Engineer: The target is a flavin reductase-like, FMN-binding protein from Erythrobacteraceae.

Target sequence: MRHVAATVYAVTTTLDGQNYGIIATAVSSLSFDPPSLLACINRDASLHDPLTKAERFCINILGLSNRDVAEHFVSPDLDRFAVGDWKEHQGVPILQSAQSSLICTVADRHAFGTHTIFIGALIEASHREDATPLTYFDRNYIDISAAPERQRSA

Starting binder: GEEEEEESEKQEELRRKLLAIVLSVLRNQARVAEALLRRLERDPKASKEEIERVKAVLAALRHVIKELEESGGKEGFSEAFELLFFLFFAFQ

Predicted complex (target, then binder):
Amino acid sequence: MRHVAATVYAVTTTLDGQNYGIIATAVSSLSFDPPSLLACINRDASLHDPLTKAERFCINILGLSNRDVAEHFVSPDLDRFAVGDWKEHQGVPILQSAQSSLICTVADRHAFGTHTIFIGALIEASHREDATPLTYFDRNYIDISAAPERQRSA
Amino acid sequence: GEEEEEESEKQEELRRKLLAIVLSVLRNQARVAEALLRRLERDPKASKEEIERVKAVLAALRHVIKELEESGGKEGFSEAFELLFFLFFAFQ
């Protein structure tokens, strides 16, 4: 099923006063005991090397209102954090309007080949019940709250 | 002691918040699967194999959501992880 929808995340950290982040889909909850998540990040991603050194990171689950943030975040070498309501909280960038924000300490790192799996132990979370999730489908961002027959992403 | 009780309460709060977030993601995936299934069932060229796969995914999503809701997150943790991890690969 190569044309199936994915949740859109912005994984962010701060190292030595500088913010780093990428748009990612390779994120999952890991366990509820302890509450933990993982992110699988390509070694070539701009976030990778900073995250091997950082103590904390944020997993921001993007909502539909964050589409402009998602689109700007993948632009070449402009200030990715200039678009969106980013705020520093507990030493990491948090998108305040995100559907959810999960702040983690890095509990473990497992490098293999082209990727590193970063395991995060959850230390703080926020969640907005009223947000509509941003969904990535067929190479496009779509609004899943619309009637299914009206989606144009196919 | 008192510090142990405060840490336990904090961990329980974090677990509840993570549960709410996981349920939100799973419910979103179920809505997408439902929409896809309706589209496939109207398409005379859709394969029976694809329709059955989407039905199986939707059934698995509904099962895990129900387990998490009814147990308050005490059951369904492993199934939620496996399903989210599987959907990540299937959706890539």

Analyst: All structures and binding effects here are computed predictions, not experimental measurements.

Engineer: The first step is L19M+Q92R. Binder L19 rests on target F32, and binder Q92 hydrogen-bonds to target T25. What happens?

Analyst: The ranking is about level, so the starting binder remains the current lead. M19 still meets target F32, while R92 finds no lasting partner, suggesting that hydrogen bond is dispensable.

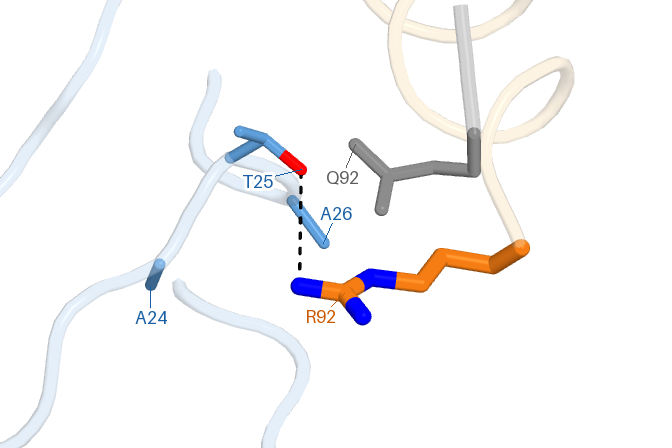
Q92R near target T25, with the old side chain gray, the new one orange and target residues blue. In every panel, a dashed line is a polar contact in that particular model; some don't hold up in repeat predictions, and the text doesn't count them.

Engineer: And V22A+V32L+F81W+F85D? The original residues touch, respectively, target F32, A5/I144, S29/L30 and, faintly, S28.

Analyst: Predicted affinity is lower. L32 keeps its partners and W81 meets target S28/S29, but A22 and D85 make no stable contact. Losing hydrophobic surface at those two positions may be the cost.

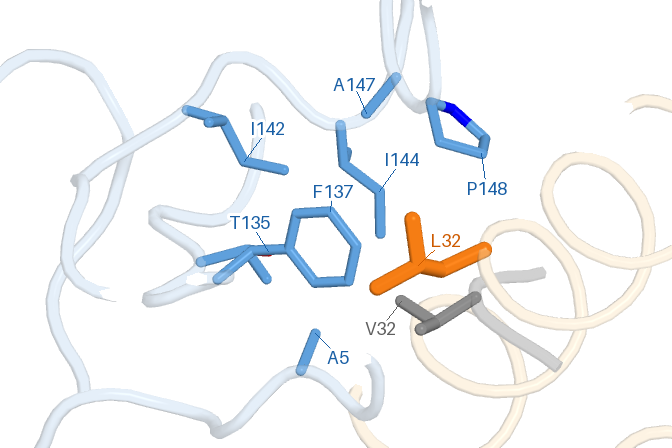
V32L beside target A5 and I144.

Engineer: What about K17I+I21A+L36I+F88G? K17 bonds to target A125's backbone, I21 lies on target S100/L102/H127, L36 has no steady partner, and F88 covers target T25/A26.

Analyst: This ranks higher and becomes the current lead. The binder shifts: I17 meets target A125/S126, I36 reaches target H3/F137, and G88's backbone bonds to target T25. A21 makes only light contact, while V25 gains target I61 and Q29 bonds to target T7. Smaller residues at 21 and 88 may let the helices settle better, though no substitution is isolated.

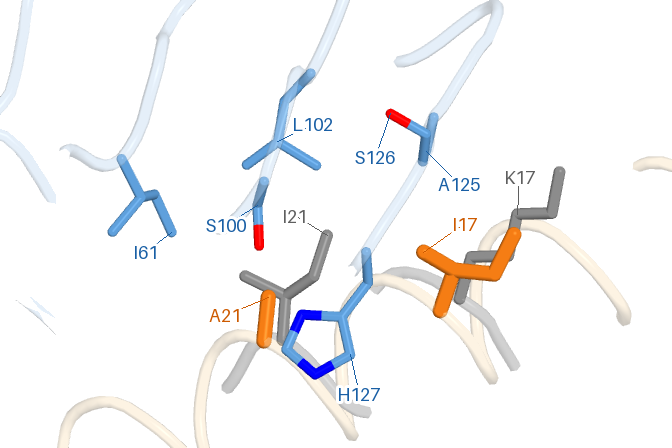
I21A and K17I near target S100, A125 and H127.

Engineer: Next is A20E+V54I. A20 touches target H127, and V54 grazes target H3.

Analyst: Predicted affinity is essentially unchanged, and neither is kept. E20 retains target H127, I54 disengages, and contacts with target M1 and R2 disappear, so these probably contribute little.

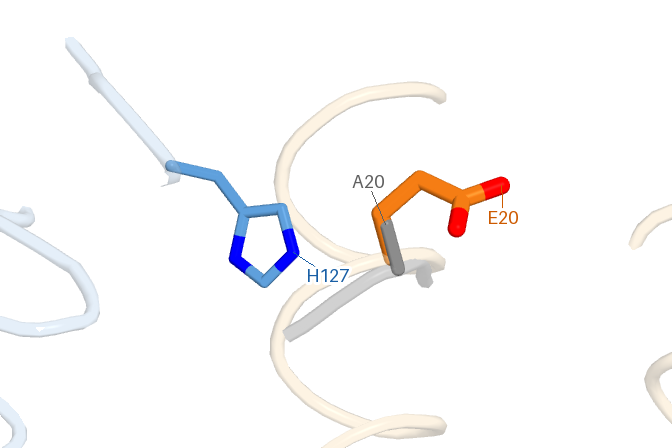
A20E beside target H127.

Engineer: How does L14K+A21L fare? On the first helix, L14 sits against target L122/I123/E124, and A21 skims target I61/S100/H127.

Analyst: It ranks far lower. K14 bonds to target L122's backbone and L21 meets target S100/L102, but binder A20 and V25 lose their contacts. Renewed bulk at 21 may displace the helix, and lysine's charge may suit the largely nonpolar patch poorly.

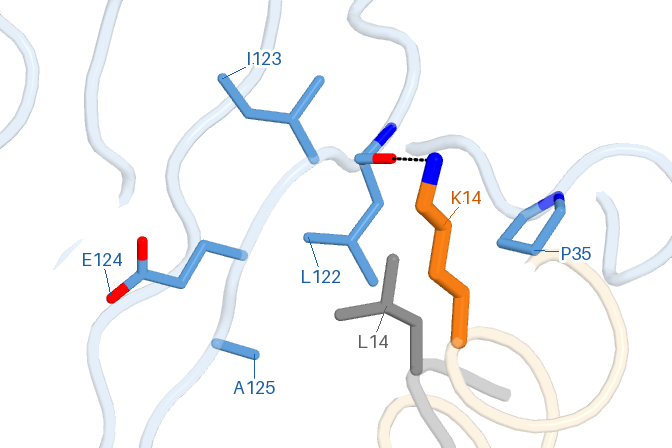
L14K near target P35, L122 and I123.

Engineer: Consider K10R+F77E+F85M+F89E. K10 brushes target I123, and the third-helix phenylalanines touch target S29/S31/F32, S28/L38 and A26/C40, respectively.

Analyst: Predicted affinity is higher, making this the current lead. R10 bonds to target I123's backbone, and E77 to target S31 and the F32 backbone. M85 spreads across target A26/V27/S28/L38, while E89 hardly engages. The new hydrogen bonds and methionine's flexible fit may outweigh losses that include binder R15's salt bridge to target D33.

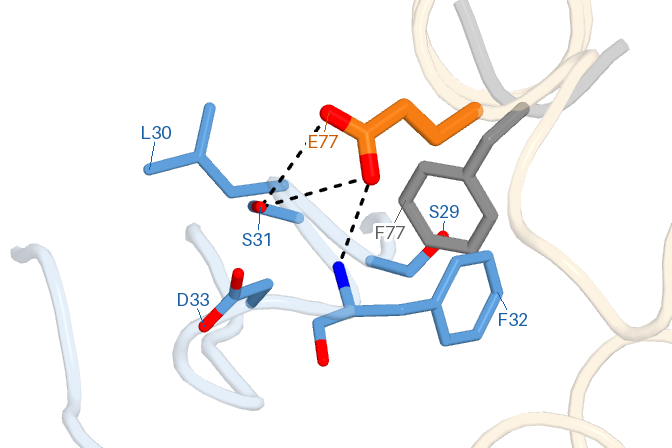
F77E beside target S31 and F32.

Engineer: Then L18M+S24T+F81V+M85W? L18 contacts target F32/P35/L37, S24 bonds to target Q99, F81 covers target S28/L30/L38, and M85 holds the patch just described.

Analyst: That design ranks much lower. M18 and T24 reach more target residues, but V81 keeps only target L30, and W85 trades target A26/V27 for C40. Binder N28 also loses its bond to target P133. The reshaped side chains may disturb how both helices sit.

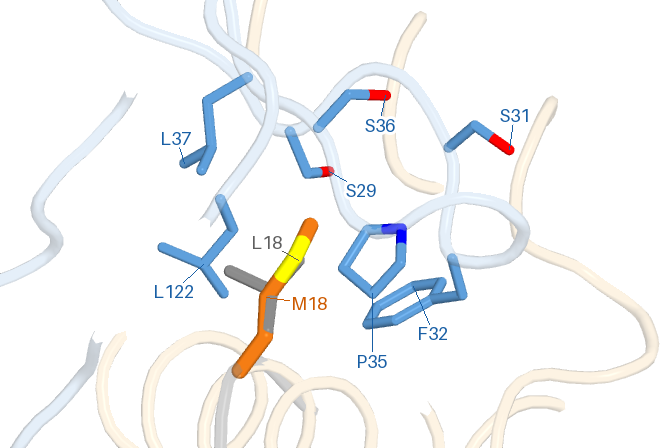
L18M among target F32, P35 and L37.

Engineer: What of R53E+F91A? R53 leans on target M1, and F91 on target V4/A5/A6/Y136.

Analyst: The pair ranks higher and joins the current lead. E53 only grazes target M1, and A91 keeps just target A6. However, binder Q29, A90 and R39 gain contacts with target A6, V4 and the P148 backbone, respectively. Removing the ring plausibly lets its neighbours approach.

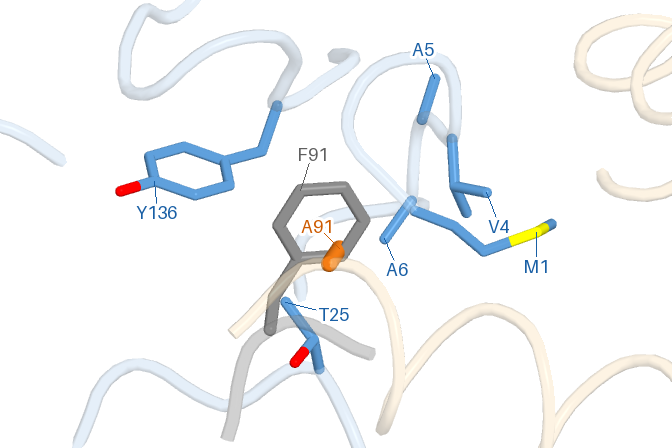
F91A near target V4, A6 and Y136.

Engineer: Now V32F+E50L+A80T+F81I. V32 touches target A5/T135/I144, E50 bonds to target H3, A80 skims target S28, and F81 covers target S28/L30/L38.

Analyst: Predicted affinity comes out lower. F32 reaches target F137/I142 and T80 stays marginal, while L50 cannot keep the hydrogen bond and I81 holds only target L30. Those losses, or crowding at binder position 32, could be responsible.

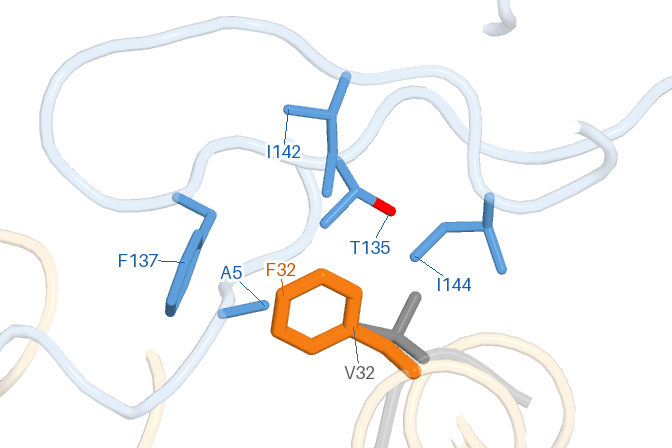
V32F among target A5, F137 and I144.

Engineer: And R39Y+E50K+E77K+L84I? R39, E50 and E77 hydrogen-bond to target P148, H3 and S31/F32, respectively, and L84 touches target S28.

Analyst: Predicted affinity is far lower. None of the new residues holds a steady contact. Lysine's side chain cannot accept hydrogen bonds as glutamate's does, which probably explains part of the drop.

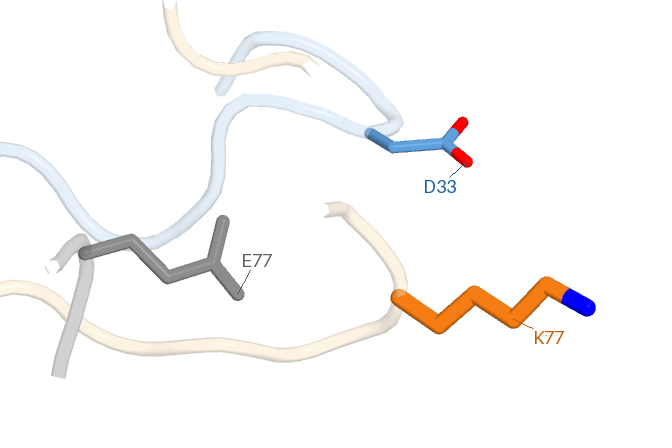
E77K near target D33.

Engineer: What does L18F+L40Y do? L18 nestles among target F32/P35/L37/L122, and L40 meets target H3.

Analyst: It ranks lower. F18 adds target S29/S36/L102, but Y40 makes only glancing contact, and binder I36, R39 and M85 each lose a contact. The larger rings may compromise the fit elsewhere.

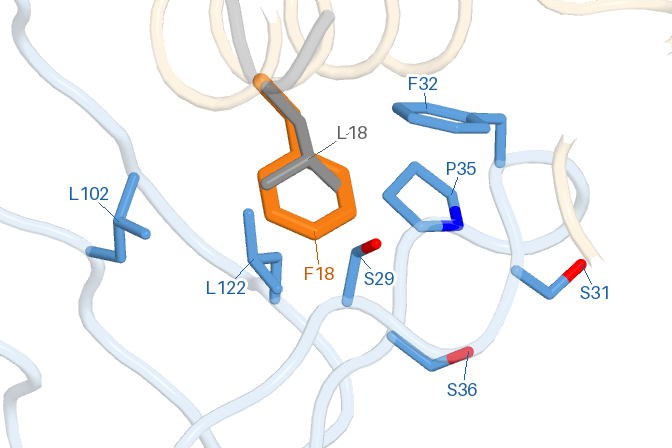
L18F among target F32, P35 and L102.

Engineer: How about L18V+V54S+F81S+A91G? L18 occupies that same site, and the others touch target H3, S28/L30/L38 and A6, respectively.

Analyst: It roughly ties, so the current lead stays. V18 retains target F32/L37/L122, S54 disengages, and G91 scarcely touches. S81 bonds to target S29's backbone, perhaps offsetting the missing ring. Binder R39 and Q92 lose their hydrogen bonds with no evident net cost.

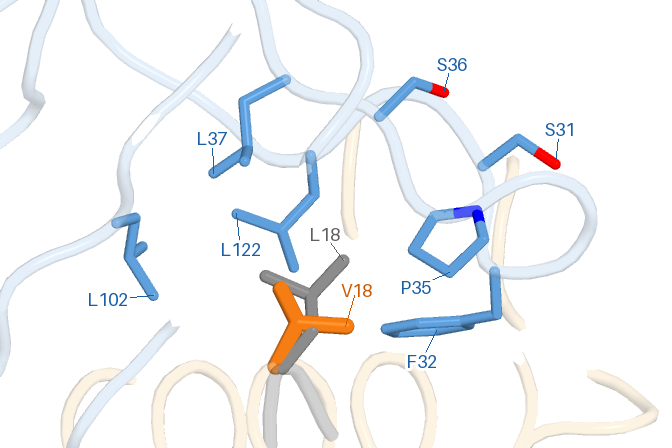
L18V among target F32, L37 and L122.

Engineer: Take Q11W+A21T+E50H+E77Q. Q11 brushes target P34/P35/L122, A21 touches target H127, and the glutamates bond to target H3 and S31/F32.

Analyst: The result ranks far lower. W11 lies on target P34/P35, T21 bonds to target S100/H127, and Q77 preserves its bonds. H50 lets go of target H3, though, and binder N28, I36 and R39 lose contacts. Extra bulk at 21 or lost negative charge may matter, but the contacts don't clearly explain so large a fall.

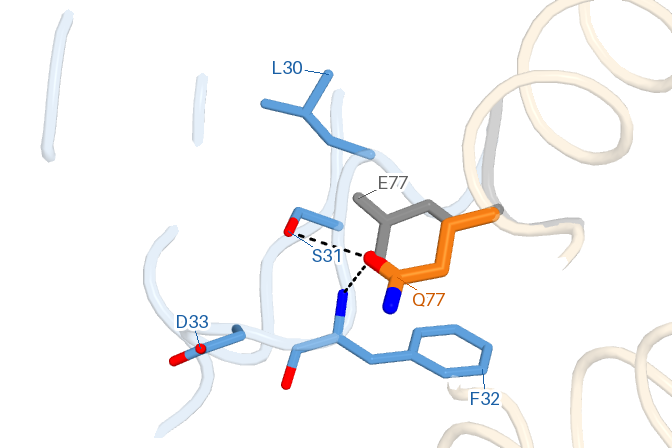
E77Q beside target S31 and F32.

Engineer: What follows from L14F+V22I+V25L+R39F? The first three touch target P35/L122/I123/E124, F32 and T7/I61, respectively, and R39 bonds to target P148.

Analyst: Lower predicted affinity. F14, I22 and L25 keep or extend their contacts, but binder positions 10, 28 and 39 lose hydrogen bonds to the target backbone. Added bulk may nudge the first helix out of place.

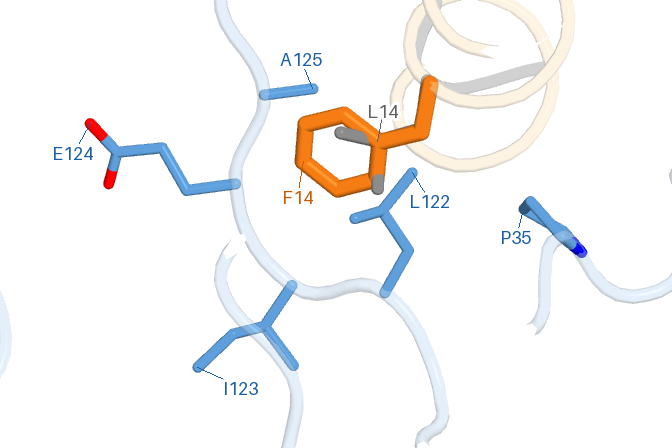
L14F near target P35, L122 and E124.

Engineer: And Q11K+L19I+M85E+L87F? Q11 skims target P34/P35/L122, while the others touch target F32, A26/V27/S28/L38 and V4, respectively.

Analyst: This one ranks much lower. K11 forms a salt bridge with target D33, and I19 and F87 keep their partners, but E85 leaves its patch. As with aspartate there earlier, a carboxylate probably suits that mostly nonpolar surface poorly.

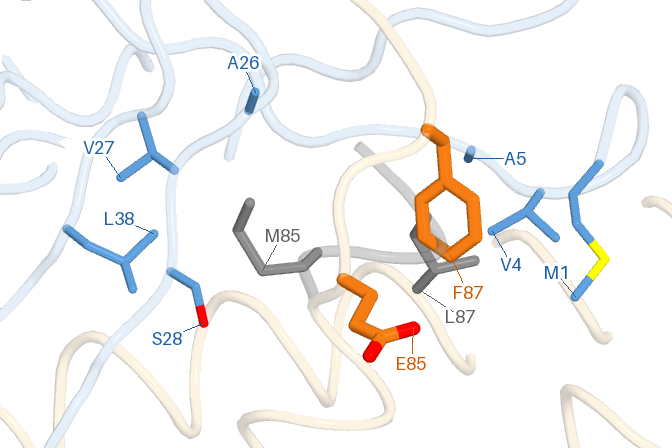
M85E and L87F near target V4, A26 and L38.

Engineer: Which design is best overall?

Analyst: The one carrying K17I+I21A+L36I+F88G, K10R+F77E+F85M+F89E and R53E+F91A. It ranks far higher than the start, with a confidently predicted interface.

Final sequence: GEEEEEESERQEELRRILLAAVLSVLRNQARVAEAILRRLERDPKASKEEIEEVKAVLAALRHVIKELEESGGKEGESEAFELLMFLGEAAQ

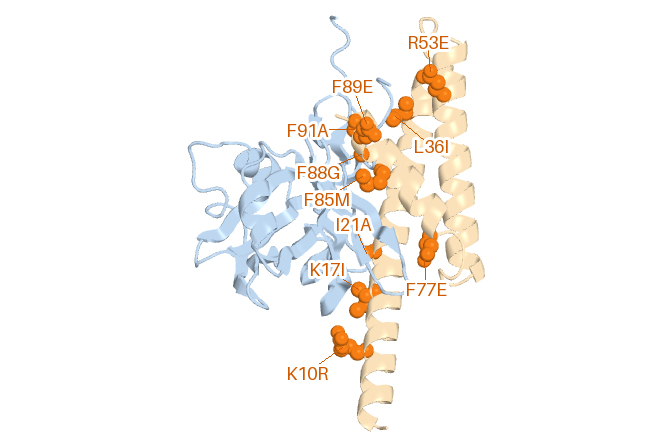
The final complex, with the target pale blue, the binder pale orange and side chains that differ from the start as orange spheres.

Engineer: What does this target want from a binder?

Analyst: Substitutions come in groups, so individual preferences are inferred. The predictions favor moderately sized aliphatic residues along the binder's first helix: L14, L18 and V22 around target F32/P35/L122, V25 on target I61, V32 on target A5/I144, and I36 on target H3/F137. On the third helix, they favor flexible, nonpolar M85 against target A26/V27/L38, with F81 alongside, although serine there is tolerated in one combination.

They also favor small residues at binder positions 21, 88 and 91, and glutamates at 50 and 77 to hydrogen-bond with target H3 and S31/F32. They disfavor enlarging binder positions 18, 21 or 32, putting an acid at 85, and replacing those glutamates.